The binder covers a mostly helical surface on an Hpt domain-containing protein from Marivita sp., where greasy side chains lie beside lysines and a histidine. The binder is a nanobody, numbered sequentially along its chain rather than by an antibody scheme. All structures and binding effects here come from computation, not experiment.

Target: MAVAAPEYIDPSSLAELRAVLDAEVLLGLMSKFIQDTETGLDTVEQGTSSDMEMAEILHKIAGSAAALGVVRFRQELIAAENALRNGQNTQANELIEGLRSTWNETKNRLNAAL

Starting nanobody: EVQLVESGGGLVQPGGSLRLSCAASGFTIRGYLMAWFRQAPGKEREFVAESLLPNILLYGASVVGRFTMSRDDSKNTVYLQMNSLRAEDTAVYYCAALDLRTMPGPYDYWGQGTLVTVSS

Predicted starting complex, target first:
Amino acid sequence: MAVAAPEYIDPSSLAELRAVLDAEVLLGLMSKFIQDTETGLDTVEQGTSSDMEMAEILHKIAGSAAALGVVRFRQELIAAENALRNGQNTQANELIEGLRSTWNETKNRLNAAL
Amino acid sequence: EVQLVESGGGLVQPGGSLRLSCAASGFTIRGYLMAWFRQAPGKEREFVAESLLPNILLYGASVVGRFTMSRDDSKNTVYLQMNSLRAEDTAVYYCAALDLRTMPGPYDYWGQGTLVTVSS
Repeated sequence: MAVAAPEYIDPSSLAELRAVLDAEVLLGLMSKFIQDTETGLDTVEQGTSSDMEMAEILHKIAGSAAALGVVRFRQELIAAENALRNGQNTQANELIEGLRSTWNETKNRLNAAL
Repeated sequence: EVQLVESGGGLVQPGGSLRLSCAASGFTIRGYLMAWFRQAPGKEREFVAESLLPNILLYGASVVGRFTMSRDDSKNTVYLQMNSLRAEDTAVYYCAALDLRTMPGPYDYWGQGTLVTVSS
């Protein structure tokens, strides 16, 4: 559907949140998302979790990403989750390996948007 | 004194429904991240659902499509509607609250839990 590569962050989603949330609450929400994402990616990267456990971790991060207008990272999370649930081990490993780079850029843009 | 009190647990047949409530006292849930967790015997506590705002809801993959969380800030209460219940949903269900105005950390408040048993 998209003609170009997806943006990292949809700025209209953040504007909607700013309209309804106090700045302190929005900062807290973003901080929680960053902390949960770091913890979840650390866990998945350790390689000690089952495919189902990893898929659940990625699923929750993807849901939180959607709420904050995080687009490209969410798409990669969903692809990795689907590969895990479908038993596509080689594809899942490649997709998971790519998550950290996209996350780092996403985190930089979230911090800059504050 | 701050309290979260869950209610509505019980014994239900597979395929049945239950509605859990969590009433908060001693603080106003507005501005808090409210969540449901569950813990089955011998298992780690599992995320079930959380509500950032009445229209921003997140679910664990094992319950999405079957469970619906809602919050009524005017009644200081959150709910969990559980449909199409399965044996693996058997657990003690806990309500939790986190003040997003502080740095992220452990949830500030937890309820005592309400037992849901799904068994024929």

Each mutant is compared with the parent sequence, the best design so far. Edited residues always belong to the binder.

## Mutant 1

What happens with Leu53→Met + Leu98→Phe?

Result: The pair is predicted to weaken binding greatly. In the parent sequence, Leu53 in CDR2 touches target Leu21, and Leu98 in CDR3 touches target Lys32. The mutant has no reliable placement, and neither edit can be blamed alone.

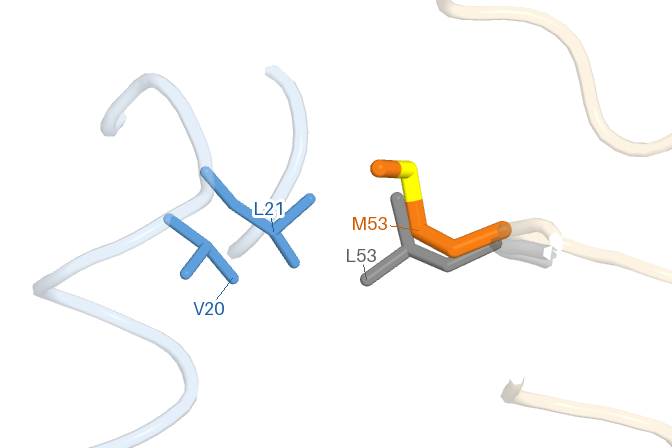
Leu53→Met near target Val20 and Leu21, overlaid on the parent pose, with the old side chain gray, the new orange and target residues blue. Dashes in these pictures mark polar contacts in a single prediction; the text counts only contacts that most of the models share.

## Mutant 2

How does Leu58→Asn fare in CDR2?

Result: It is predicted to bind far worse. Leucine rests against target Gly63. A polar amide might lose that nonpolar contact, but the docking is too uncertain to tell.

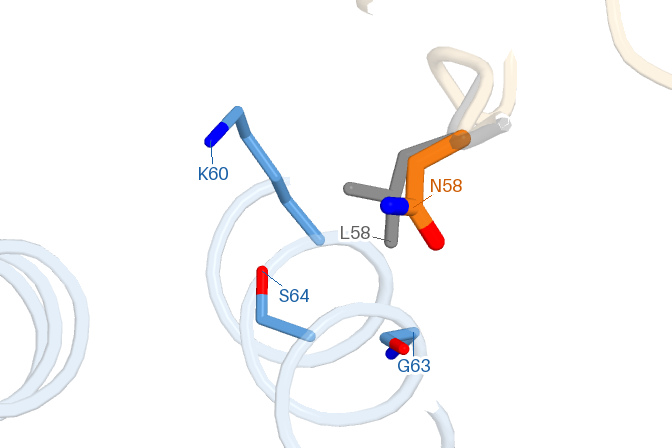
Leu58→Asn overlaid on the parent pose, with target Lys60, Gly63 and Ser64.

## Mutant 3

What about Leu58→Phe + Tyr59→Phe?

Result: Much weaker binding is predicted. Tyr59 makes a backbone hydrogen bond with target His59, which phenylalanine could in principle keep. Crowding at position 58 is possible, though no dependable pose emerges.

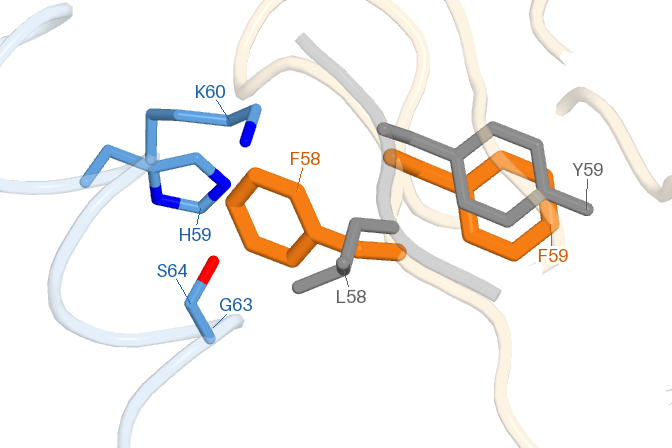
Leu58→Phe + Tyr59→Phe with target His59, Lys60, Gly63 and Ser64.

## Mutant 4

And Leu58→Tyr alone?

Result: This mutant is predicted to bind far more weakly. Its placement is uncertain, but a large ring may fit poorly where leucine meets target Gly63.

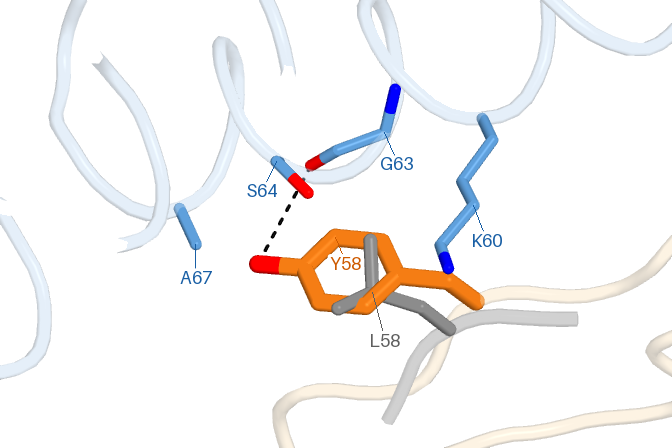
Leu58→Tyr with target Lys60, Gly63, Ser64 and Ala67.

## Mutant 5

What does Glu50→Met + Leu58→Tyr do?

Result: It is predicted to bind much worse, with no trustworthy pose. Methionine cannot make the salt bridge from CDR2's Glu50 to target Lys60. Since Tyr58 is already costly alone, the bridge's own value remains unknown.

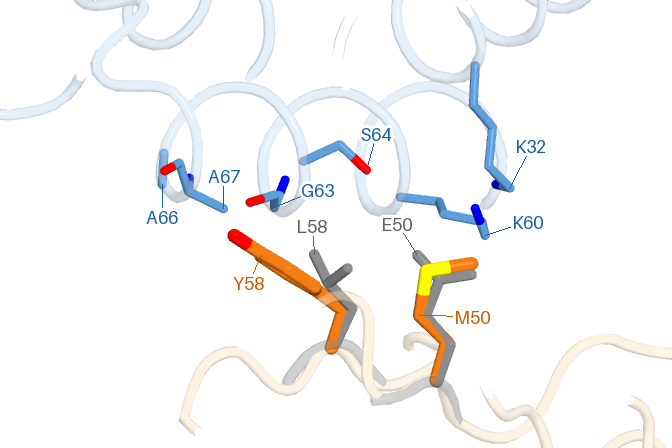
Glu50→Met + Leu58→Tyr overlaid on the parent pose, with target residues including Lys32, Lys60 and Gly63.

## Mutant 6

What follows from Leu52→Gly?

Result: The edit is predicted to weaken binding sharply. Leu52 in CDR2 lies against target Leu29. Glycine removes that hydrophobic side chain and may loosen the loop, perhaps explaining why the complex cannot be reliably modelled.

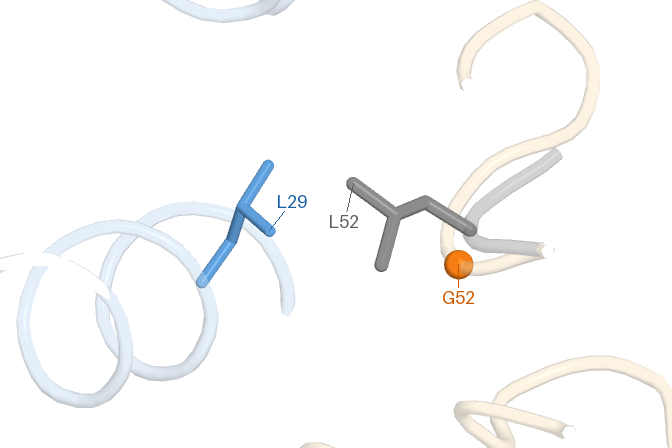
Leu52→Gly overlaid on the parent pose, with target Leu29.

## Mutant 7

How does CDR3 respond to Gly105→Ser?

Result: The mutant is predicted to bind better and becomes the parent sequence. Glycine only grazes target Gln35, and serine makes no lasting contact. The contacts do not explain the gain; serine may restrain the loop.

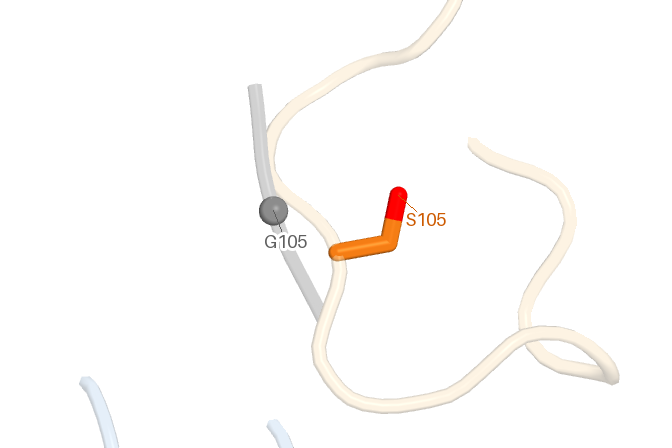
Gly105→Ser, with no target residue close enough to draw.

## Mutant 8

What comes of Pro104→Asp + Tyr107→Phe?

Result: Predicted binding is about unchanged, so the parent sequence stays. Pro104 brushes target Gln35, while Asp104 and either ring at 107 lack steady contacts. Elsewhere, binder Ala61 gains a backbone hydrogen bond to target His59 and binder Met103 meets target Lys32, but binder Leu58 leaves target Lys60. These shifts may cancel.

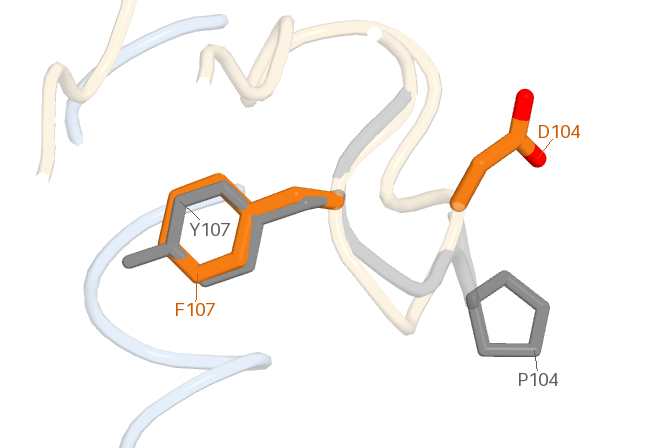
Pro104→Asp + Tyr107→Phe, with the parent overlaid on the new pose and no target residue close enough to draw.

## Mutant 9

Where does Leu100→Tyr lead?

Result: It is predicted to bind worse. This CDR3 leucine nestles among target Val25, Gly28, Leu29 and Lys32; tyrosine keeps only Val25 and Leu29. Binder Met103 and Pro104 gain contacts, but binder Leu52 loses target Leu21 and Val25, and binder Leu58 loses target Lys60. The ring seems too bulky for this spot.

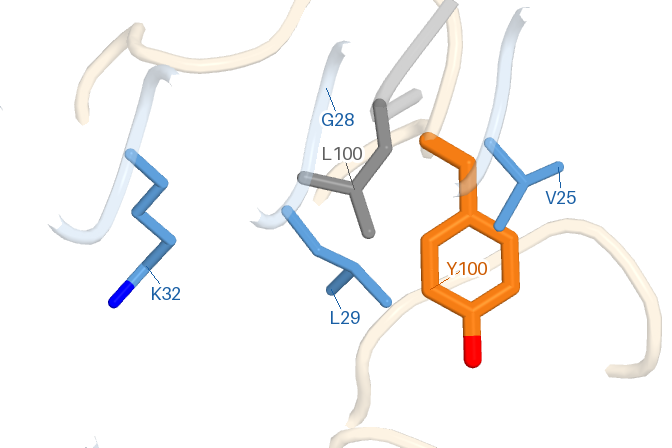
Leu100→Tyr with target Val25, Gly28, Leu29 and Lys32.

## Mutant 10

What about Asn55→Ser + Leu58→Asn?

Result: The pair is predicted to strengthen binding, and both edits carry forward. Position 55 in CDR2 makes no steady contact either way. Leu58 leans on target Lys60 and Gly63; Asn58 keeps Gly63 and hydrogen bonds to the Lys60 backbone and to Ser64.

An amide suits those polar partners, yet the same edit fared badly in mutant 2. Its value apparently depends on Ser55, Ser105 or both, and neither new edit earns sole credit.

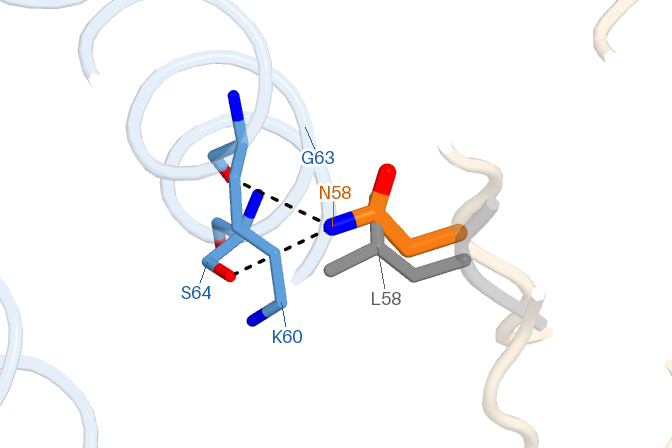
Leu58→Asn with target Lys60, Gly63 and Ser64.

## Mutant 11

What does Leu53→Gly change?

Result: This mutant is predicted to bind more weakly. Leucine's contact with target Leu21 disappears and nothing replaces it, suggesting that this hydrophobic pairing matters.

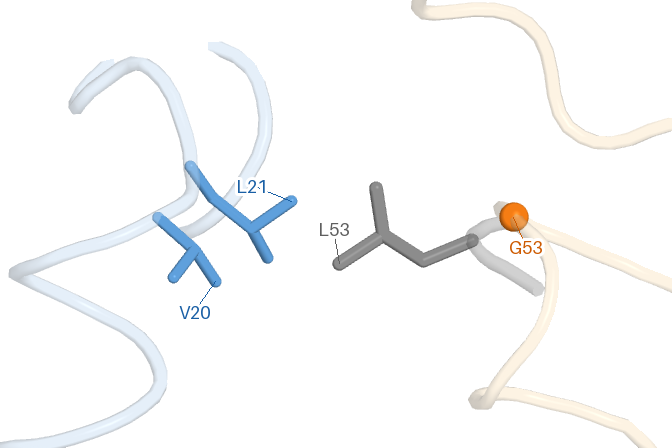
Leu53→Gly with target Val20 and Leu21.

## Mutant 12

And Pro104→Gly?

Result: It is predicted to bind more tightly and becomes the parent sequence. Proline, by now against target Ser31 and Lys32, gives way to a glycine without steady contacts. Framework Ala61 gains a backbone hydrogen bond to target Glu56. A more flexible CDR3 may let the whole binder settle differently.

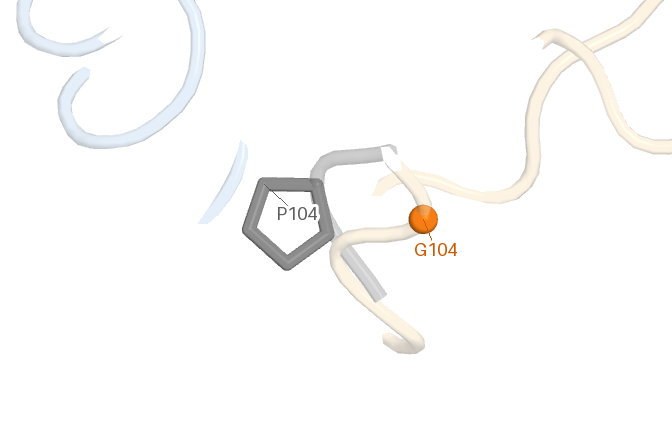
Pro104→Gly, with the parent overlaid on the new pose and no target residue close enough to draw.

## Mutant 13

Does Ser105→Asp make a difference?

Result: Binding is predicted to stay about the same, and serine is retained. Serine has no steady partner and aspartate merely skims target Gln35, so the charge probably has little to engage.

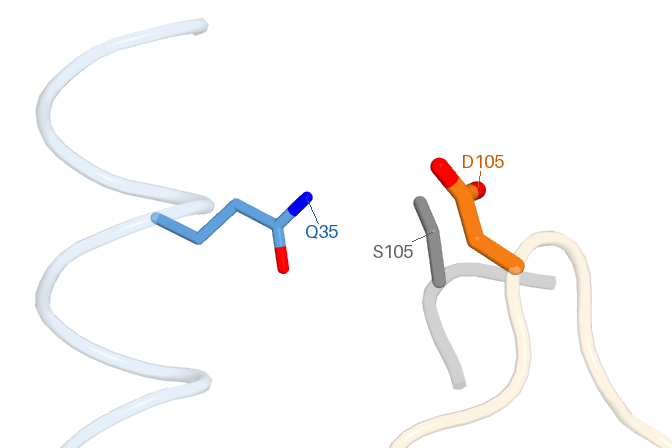
Ser105→Asp with target Gln35.

## Mutant 14

How does Leu53→Val + Ser105→Leu fare?

Result: The pair is predicted to weaken binding greatly. Val53 touches target Glu16, Leu17 and Val20 as well as the original Leu21, while position 105 still has no steady contact. The binder sits differently, however, so these extra contacts need not mean a better fit. Either edit could be responsible.

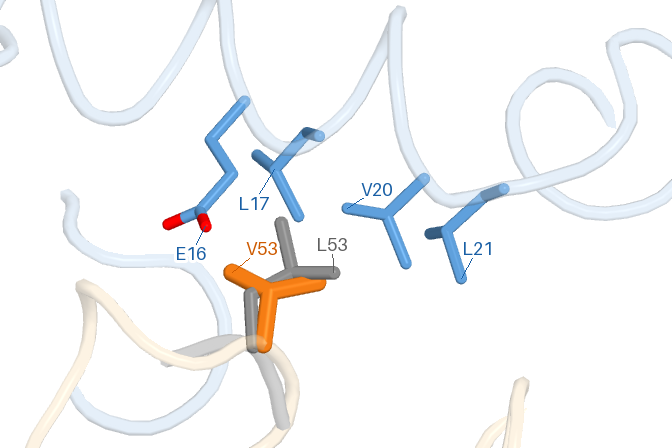
Leu53→Val near target Glu16, Leu17, Val20 and Leu21, with the parent overlaid on the new pose.

## Mutant 15

What happens with Leu98→His?

Result: The mutant is predicted to bind worse. Both residues touch target Lys32, so the contacts alone give no explanation. Leucine may suit the lysine's hydrocarbon stem better than a polar ring does.

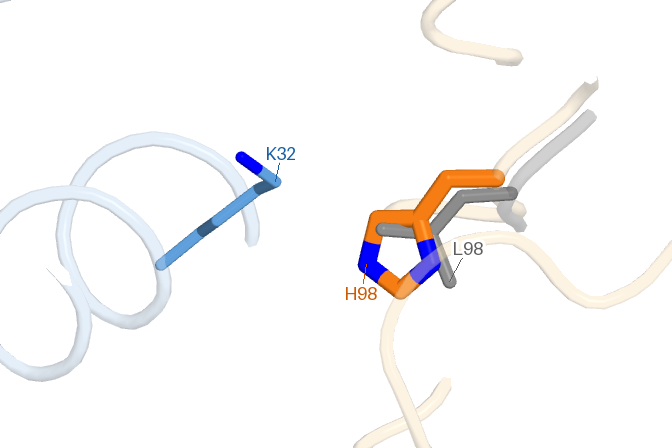
Leu98→His with target Lys32.

## Mutant 16

What is the effect of Tyr59→Asn?

Result: The edit is predicted to weaken binding. The backbone hydrogen bond to target His59 fades to a glancing touch, and binder Ala61 loses its bond to target Glu56. The ring may hold this stretch of backbone in position.

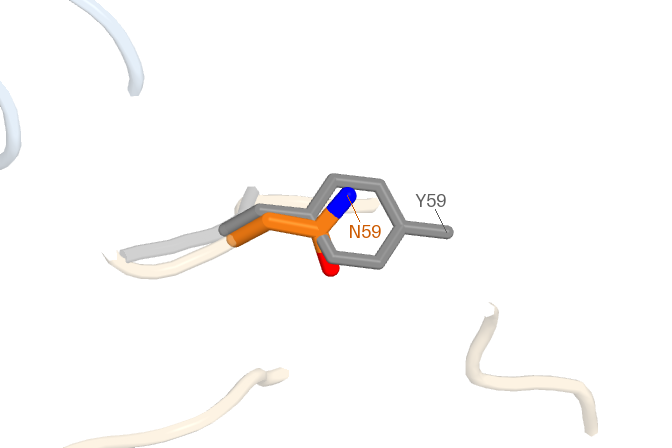
Tyr59→Asn, with no target residue close enough to draw.

## What this target wants

The best design is mutant 12, carrying Asn55→Ser + Leu58→Asn + Pro104→Gly + Gly105→Ser. It is predicted to bind far better than the start, with a confidently modelled interface.

Final nanobody: EVQLVESGGGLVQPGGSLRLSCAASGFTIRGYLMAWFRQAPGKEREFVAESLLPSILNYGASVVGRFTMSRDDSKNTVYLQMNSLRAEDTAVYYCAALDLRTMGSPYDYWGQGTLVTVSS

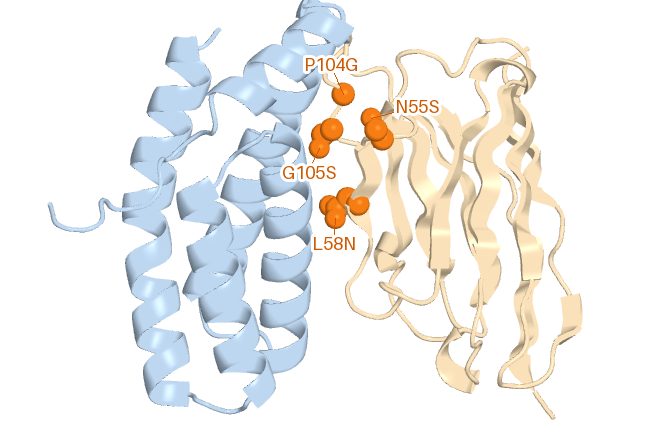
The final complex, with the target pale blue, the binder pale orange and side chains that differ from the start as orange spheres.

The predictions favor leucines at binder positions 52, 53, 98 and 100, covering target Leu21, Val25, Gly28, Leu29 and the side chain of Lys32. On the polar side, they favor Tyr59 for its backbone bond to target His59, and Asn58, in the company of Ser55 and Ser105, facing target Lys60, Gly63 and Ser64. Binder Glu50 keeps its salt bridge to target Lys60, though it is never tested alone.

Away from direct contact, the models favor glycine at binder position 104 and serine or aspartate at 105. They argue against aromatic rings at 58 and 100, histidine at 98, asparagine at 59, and cutting 52 or 53 down to glycine.